An arginine-rich protein surface poses an awkward chemical problem. Each arginine ends in a positive charge that needs water or a polar partner, yet its stalk and flat guanidinium group can also lie against nonpolar atoms. A binder must balance pairing charges against covering surface. Our example is a largely helical site, mixing arginines with acidic and nonpolar residues, on the addiction module toxin RelE from Sphingomonas. Every structure and binding effect here is a computed prediction, and nothing has been measured.

Target sequence: MSRIDWTVPALEDLRAIDRWLHKNATPDVAVSIITRIRARARFLEDFPHGGRPHRDGLRILRVIGTSYLIRYRIVADAVQVLRVHHEREDWFVEP

The binder is a nanobody, numbered sequentially along its chain, and it begins as: EVQLVESGGGLVQPGGSLRLSCAASGFTLGLYFMSWVRQAPGKGLEWVSYISSFDGNTNYADSVKGRFTISRDNSKNTLYLQMNSLRAEDTASYYCAREHYITDRPDVWGQGTLVTVSS

Modelled complex:
């Protein structure tokens, strides 16, 4: 079972999503979406290769039931979550 | 006010069973990751189990796998821990906790309920 490490940029992505959802939906929707993202990331504890390969040794995991993607990499015995972003964001603008 | 209240602890013989309850108020329990954590007398906190908000996936510490079952009833806003095949080393205060949805750290705790496993 792999540890899930959230990078600072990834946590800030969650906070930005949370702020957007509070403005454009409801607090309960914000909690629901964020916890879905977290639940999907925890799937990687048991299945670190569950996301598809992506460039530069990165991997992408879709958050089922949302339009969000998790970008991550595997480092030793940990999964390092690097970013969380909307599936239509411009991937050429690296963090 | 956000609150968690555990109940169902007590004295039980080895090999026996208990079911713990954790009633939540002030928030919707099913939206959050919820966990059980225990503290044996004179010892530190030991994580026992969690249940996922999204898909209801569960996970257990190795020490309790196959014996304990976490569950919830969203219509009652209540979390449960079914404890079977109890052993003396399961003696502890059992706490339910809500995990903060952004930080993954517990942000609301119950008062605890004592489970004593003794002949």
């Amino acid at each position: 079972m792999s540890r899930i490490d959230w990078t600072v940029p990834a946590l800030e992505d969650l906070r930005a999503i949370d702020r957007w959802l509070h403005k454009n939906a409801t607090p309960d929707v914000a909690v629901s979406i964020i916890t879905r993202i977290r639940a999907r990331a925890r799937f990687l504890e048991d299945f670190p290769h569950g996301g598809r390969p992506h460039r530069d040794g990165l991997r992408i995991l879709r958050v089922i039931g949302t339009s969000y993607l998790i970008r991550y990499r595997i480092v030793a015995d940990a999964v390092q979550v690097l970013r969380v972003h909307h599936e239509r964001e411009d991937w050429f603008v690296e963090p | 006010e956000v609150q968690l209240v555990e109940s169902g602890g007590g004295l039980v013989q080895p090999g026996g069973s208990l079911r713990l309850s954790c009633a939540a108020s002030g928030f919707t329990l099913g939206l959050y990751f919820m966990s059980w954590v225990r503290q044996a007398p004179g010892k530190g906190l030991e994580w026992v189990s969690y249940i996922s908000s999204f898909d209801g996936n569960t996970n257990y510490a190795d020490s309790v796998k196959g014996r304990f079952t976490i569950s919830r009833d969203n219509s009652k806003n209540t979390l449960y821990l079914q404890m079977n095949s109890l052993r003396a080393e399961d003696t502890a205060s059992y706490y339910c906790a809500r995990e903060h949805y952004i930080t993954d750290r517990p942000d609301v705790w119950g008062q605890g309920t004592l489970v004593t496993v003794s002949s």

In the starting model, binder L31, Y32 and F33 in CDR1 lie along the target helix between D28 and R42. In CDR2, Y50 meets target R42, S53 hydrogen-bonds to target T35, and F54 covers target R36 and A39. In CDR3, Y101 and I102 sit by target D18, while E99 and D104 form salt bridges with target R38 and R42. Each trial mutates the template, meaning the best design so far.

## Trial 1: positions 53 and 54

S53G+F54Y is worth a look, because it greatly improves predicted binding. Glycine gives up the serine's hydrogen bond to target T35, while tyrosine keeps the phenylalanine's contacts with target R36 and A39. These contacts do not explain the gain. Glycine may ease the CDR2 turn, or the new hydroxyl may suit the polar surroundings. Both mutations enter the template.

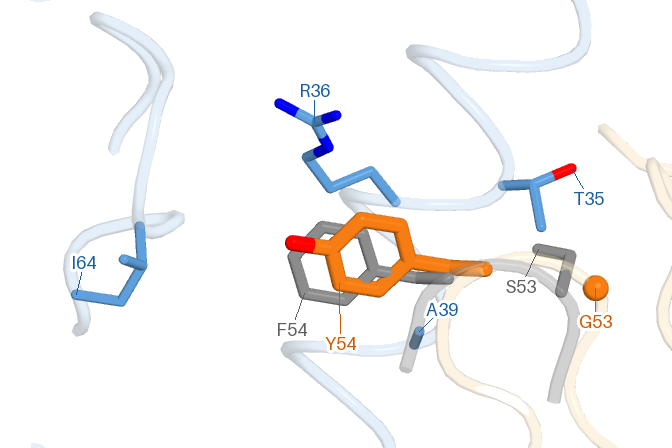
S53G+F54Y near target T35, R36 and A39, with old side chains gray, new ones orange and target residues blue. Throughout, dashed lines are the polar contacts of just the one model drawn; the text counts only contacts that most of the models share.

## Trial 2: position 102

If you make I102V, predicted binding goes down. In the template, the isoleucine touches target R15, D18 and I34, and its backbone hydrogen-bonds to target R38. Valine, one carbon shorter, keeps only the D18 contact, so the extra reach probably helps seat CDR3. I102 stays.

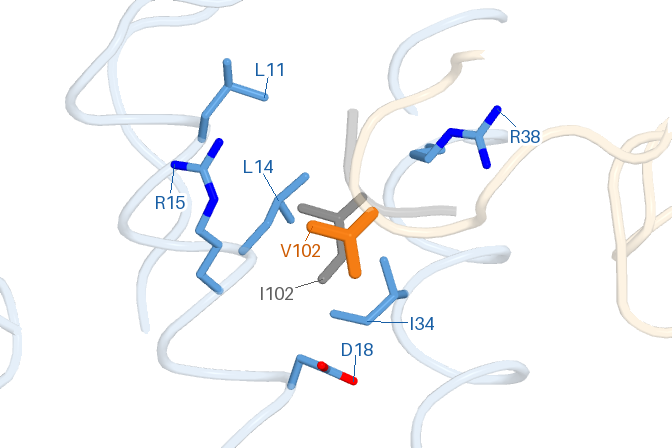
I102V among target R15, D18, I34 and R38.

## Trial 3: positions 54 and 104

The Y54F+D104K variant, set against the template, is predicted to be a much weaker binder, and it cannot be placed reliably on the target. Lysine puts a positive charge where aspartate pairs with target R38 and R42. Repulsion is a plausible cause, although Y54 loses its hydroxyl at the same time. The template is unchanged.

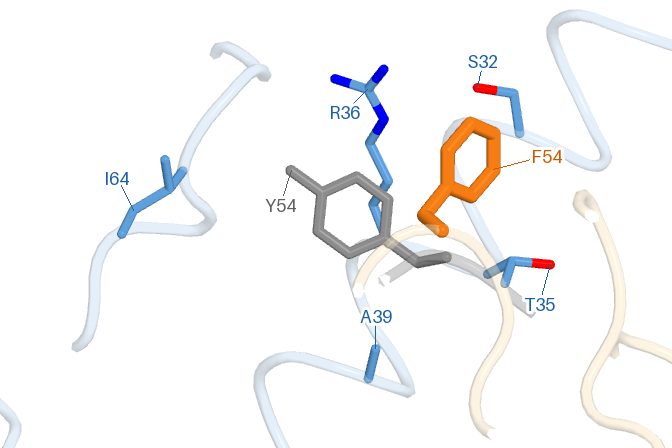
Y54F beside target R36 and A39.

## Trial 4: positions 50 and 102

Once Y50N+I102T is introduced, the modelled interaction weakens sharply, leaving no dependable binding geometry. The template's Y50 rests against target R42 and hydrogen-bonds to target E45, while I102 reaches target I34. Both replacements are smaller and polar, so each may leave surface uncovered. Neither is kept.

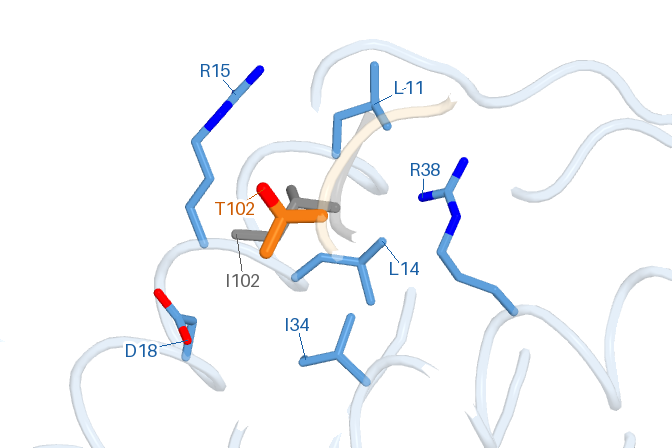
I102T near target R15, D18 and I34.

## Trial 5: positions 52 and 102

Introduced into the template, S52D+I102F produces a large loss in predicted binding, and the docking becomes uncertain. S52 only grazes target A39, which offers a carboxylate no partner. A rigid phenyl ring may also fit poorly where isoleucine lies between target R15, D18 and I34. Either could be responsible, and both are dropped.

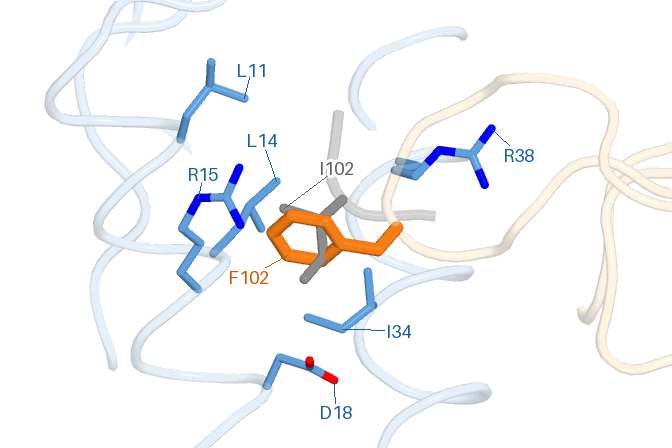
I102F near target R15, D18, I34 and R38.

## Trial 6: positions 101 and 104

Y101Q+D104W is worth a look, because it severely impairs predicted binding. No trustworthy complex emerges. Glutamine removes a ring that lies against target V31 and I34 and hydrogen-bonds to target D18, while tryptophan removes the charge that pairs with target R38 and R42. This trial alone cannot separate the two effects, and the template stands.

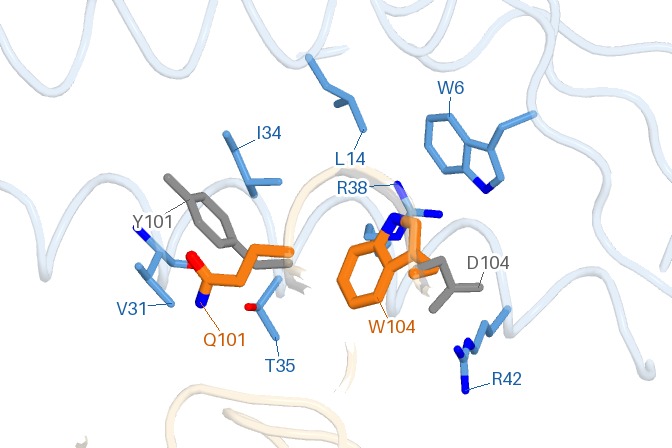
Y101Q+D104W laid onto the template's pose, near target V31, I34, R38 and R42.

## Trial 7: positions 54 and 101

If you make Y54G+Y101F, computed binding falls. Phenylalanine preserves the ring contacts with target D18, V31 and I34 but cannot hydrogen-bond to D18. Glycine abandons target R36 and A39 altogether. The complex stays recognizable, which suggests that neither the Y54 ring nor the Y101 hydroxyl is essential for docking. Both tyrosines are retained.

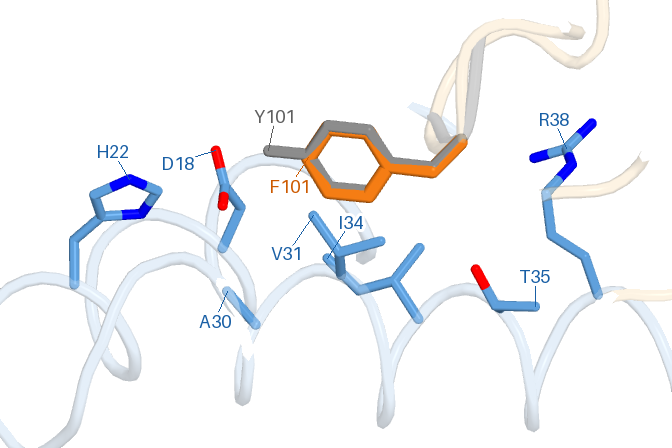
Y101F beside target D18, V31 and I34.

## Trial 8: positions 33 and 99

The F33W+E99D variant is predicted to bind far more weakly than the template. F33 spans target T35, R38, A39 and R42, whereas tryptophan holds only R42. The shorter acid at 99 loses its salt bridge to that arginine. Binder Y50 and Y54 also lose contacts, as though the bulkier ring were displacing the neighboring loop. The pair is discarded.

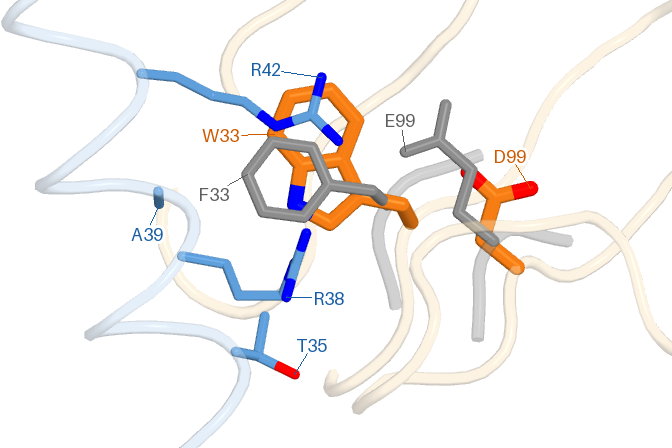
F33W+E99D facing target T35, R38, A39 and R42.

## Trial 9: positions 33 and 54

Once F33V+Y54P is introduced, the predicted interaction weakens greatly. Valine merely brushes target R42, vacating the stretch of helix that F33 covers. Proline touches target T35 and R36 in place of R36 and A39, and binder Y50 loses its hold on target R42. Lost aromatic surface and a constrained CDR2 backbone may both contribute. Neither mutation is kept.

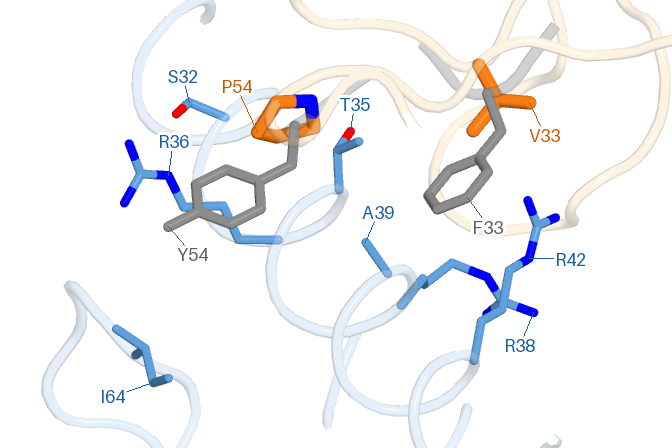
F33V+Y54P near target T35, R36, A39 and R42.

## Trial 10: positions 29 and 104

Introduced into the template, L29I+D104W produces a gain in predicted binding. Position 29 makes no consistent contact with the target before or after. Tryptophan at 104 gives up the aspartate's salt bridges, stays against target R38, and reaches target W6, L11 and L14. Binder E99 loses its bridge to target R42 and Y54 leaves target A39, but Y50 and Y54 gain hydrogen bonds to target R42 and R36, respectively.

Burying nonpolar surface plausibly outweighs exposed ion pairs, which compete with water. The result also points to Y101Q as the likelier problem in trial 6. Both new mutations join the template.

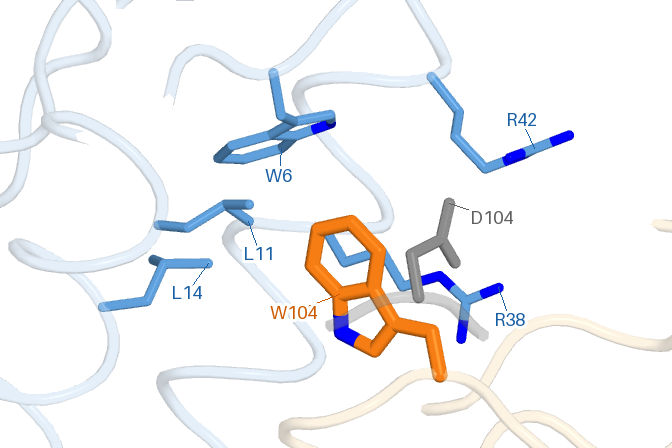
D104W with target W6, L11, L14 and R38.

## Trial 11: positions 33 and 101

F33I+Y101W is worth a look, because it drastically reduces predicted binding and leaves the binder's placement unresolved. Isoleucine lacks the flat face that F33 presents to the target helix. Tryptophan is wider than Y101 and lacks the hydroxyl that bonds to target D18. Shape seems to matter beyond hydrophobicity at one or both positions, and the template is unchanged.

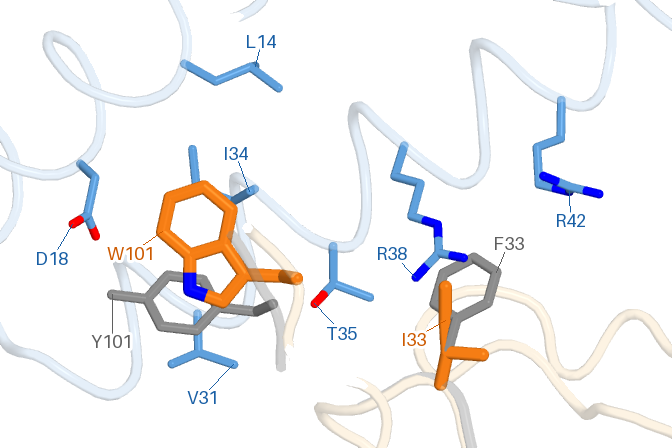
F33I+Y101W laid onto the template's pose, near target D18, I34, T35 and R38.

## Trial 12: positions 54 and 104

If you make Y54F+W104D, predicted binding drops. Aspartate restores the salt bridges to target R38 and R42, and binder E99 regains its bridge to R42. However, contact with target W6, L11 and L14 disappears, and F54 touches target R36 without a hydrogen bond. The recovered ion pairs apparently cannot repay these combined losses, so Y54 and W104 stay.

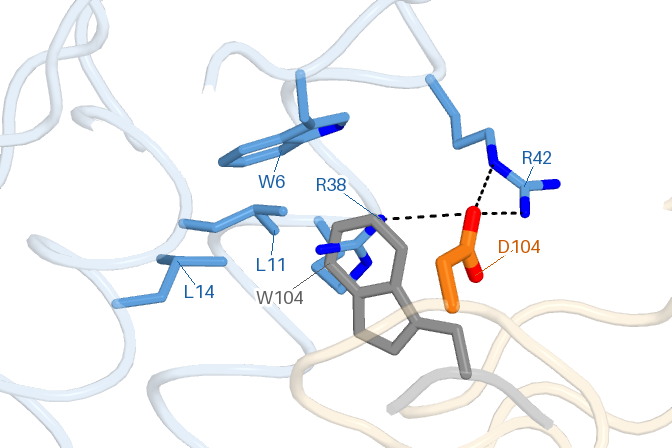
W104D near target W6, L11, L14, R38 and R42.

## Trial 13: position 104

The W104V variant is a weaker predicted binder than the template. Valine still touches target R38 but falls short of target W6, L11 and L14, and binder I102 slips from target I34. Contacts regained by binder Y50, Y54 and E99 do not compensate. This single mutation shows that tryptophan itself matters, probably through its reach, and it is retained.

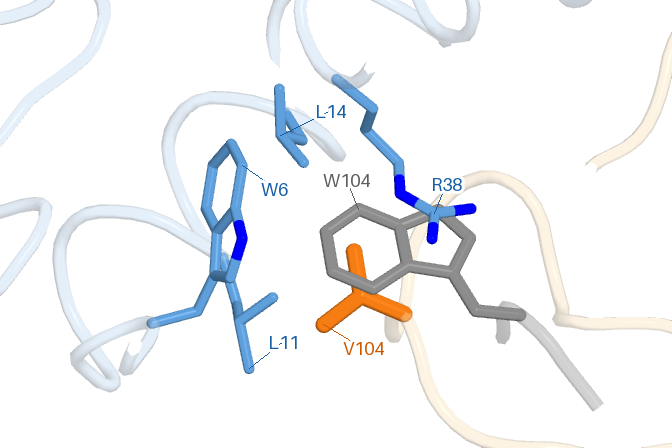
W104V facing target W6, L11, L14 and R38.

## Trial 14: positions 31 and 33

Once L31Y+F33Y is introduced, the computed interaction weakens substantially. Y31 keeps the leucine's contact with target S32 and its backbone hydrogen bond to target T35, and it adds target D28 and V31. Y33 keeps target T35 and R38 but loses A39 and R42. Extra contact at the edge evidently does not rescue the pair, which is set aside.

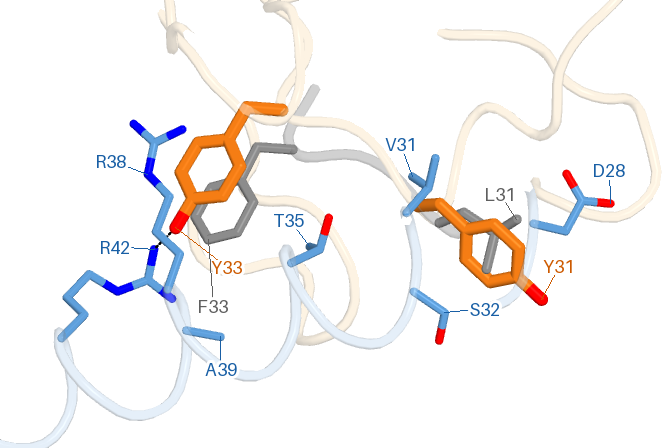
L31Y+F33Y along the target helix from D28 to R42.

## Trial 15: positions 31 and 32

Introduced into the template, L31T+Y32S produces a steep loss in predicted binding, with no convincing docked arrangement. L31 and Y32 cover target S32 and V31, respectively. Small polar replacements probably strip away that cover, and may disturb the backbone hydrogen bond from position 31 to target T35. Both are rejected.

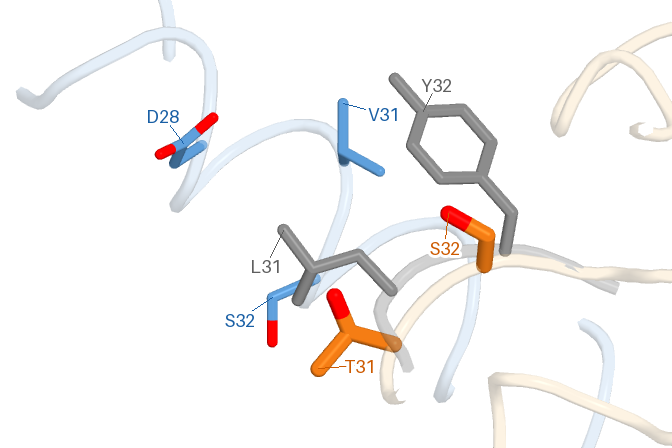
L31T+Y32S laid onto the template's pose, near target D28, V31 and S32.

## Trial 16: position 33

F33Y is worth a look, because it strongly impairs predicted binding with one added hydroxyl. The ring keeps target R38 but loses T35, A39 and R42, and binder Y54 no longer hydrogen-bonds to target R36. The site probably has neither room nor a partner for the hydroxyl. This mutation could by itself account for trial 14, and F33 stays.

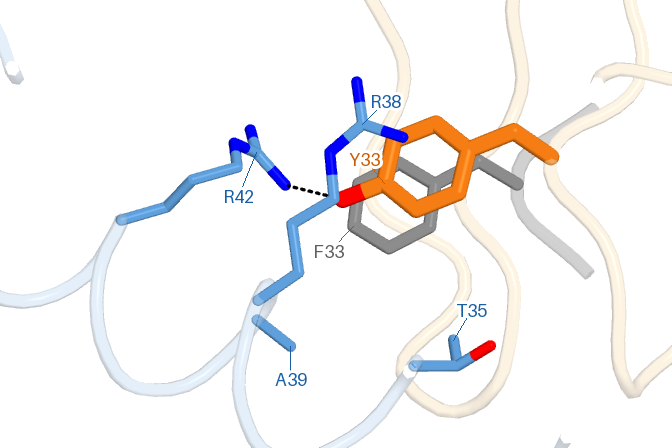
F33Y beside target T35, R38, A39 and R42.

## Trial 17: position 50

If you make Y50R, predicted binding goes up. The tyrosine's ring contact and hydrogen bond with target R42 give way to a positive charge near target R38 and R42, which would ordinarily be unfavorable. Binder N59 gains a hydrogen bond to R42, and E99 might buffer the charge, but the contacts do not fully explain the improvement. R50 enters the template.

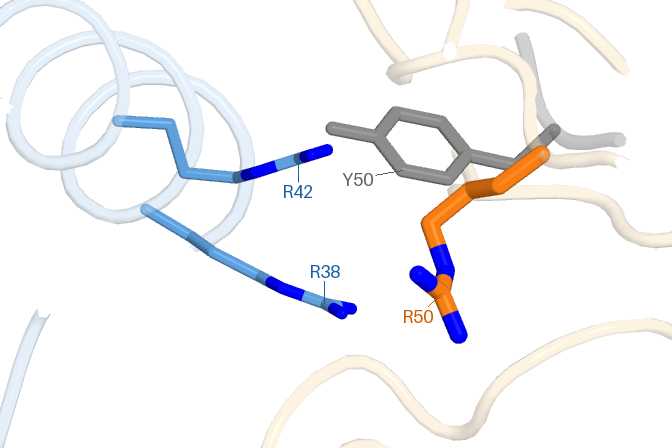
Y50R near target R38 and R42.

## Trial 18: positions 31 and 33

The L31Q+F33Q variant, compared with the template, is expected to be a far weaker binder, and its position on the target is unclear. Flexible amides replace the leucine against target S32 and the ring spanning target T35 to R42. Burying them would probably cost hydration without matching the original fit. Neither is carried forward.

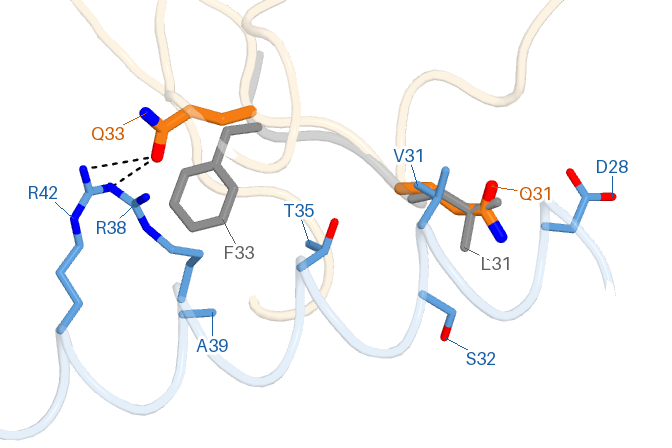
L31Q+F33Q near target S32, T35, R38, A39 and R42.

## Trial 19: positions 55 and 102

Once D55S+I102Y is introduced, the modelled interaction weakens sharply. Position 55 only skims target A39 with either side chain. Tyrosine at 102 makes just glancing contact with target D18 and I34, where isoleucine sits closely. Binder Y54 also shifts toward target S32 and T35, losing its hydrogen bond to R36, and L31 leaves target S32. A poorly fitting ring may shift the binder, though the lost charge could also matter. Both mutations are dropped.

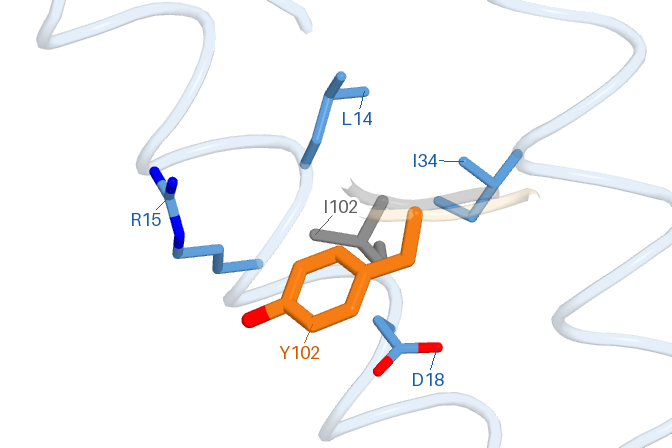
I102Y near target R15, D18 and I34.

## What this target asks of a binder

The best design is the template from trial 17, carrying L29I+Y50R+S53G+F54Y+D104W. It is predicted to bind far better than the starting nanobody, and its interface is modelled with confidence.

Final sequence: EVQLVESGGGLVQPGGSLRLSCAASGFTIGLYFMSWVRQAPGKGLEWVSRISGYDGNTNYADSVKGRFTISRDNSKNTLYLQMNSLRAEDTASYYCAREHYITWRPDVWGQGTLVTVSS

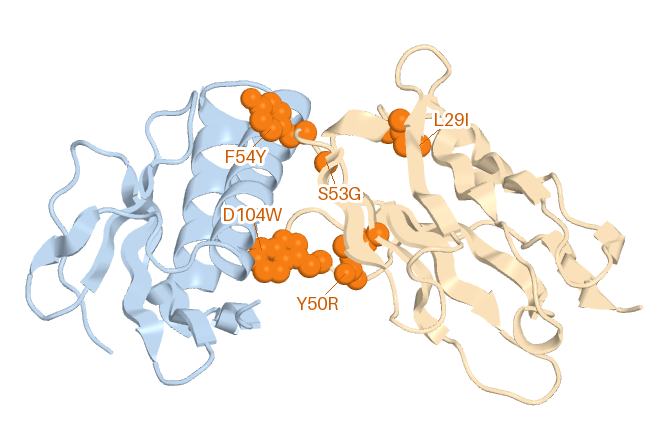
The final complex, with the target pale blue, the binder pale orange and side chains that differ from the start as orange spheres.

The predictions favor well-fitted aromatic and nonpolar side chains. Binder position 33 wants phenylalanine across target T35, R38, A39 and R42, and every variant replacing it fares much worse. Position 104 favors tryptophan, which reaches target W6, L11 and L14. Position 101 suits tyrosine, with its ring against target V31 and I34 and its hydroxyl on D18, and isoleucine beside it at 102 covers target D18 and I34. Binder L31 and Y32 complete the edge at target S32 and V31, although they are changed only in paired mutations.

Around this core, the favored design has G53 next to Y54, which hydrogen-bonds to target R36. Binder E99 pairs with target R38, while S52 and N59 hydrogen-bond to target R42. Arginine is preferred to tyrosine at 50, for reasons that remain unclear.

The predictions argue against adding a hydroxyl at 33 or shortening the side chain at 102 or 104. With less certainty, they also disfavor rings at 102, lysine at 104 and small polar residues at 31 and 32. Above all, they caution against choosing side chains by charge alone on this arginine-rich surface.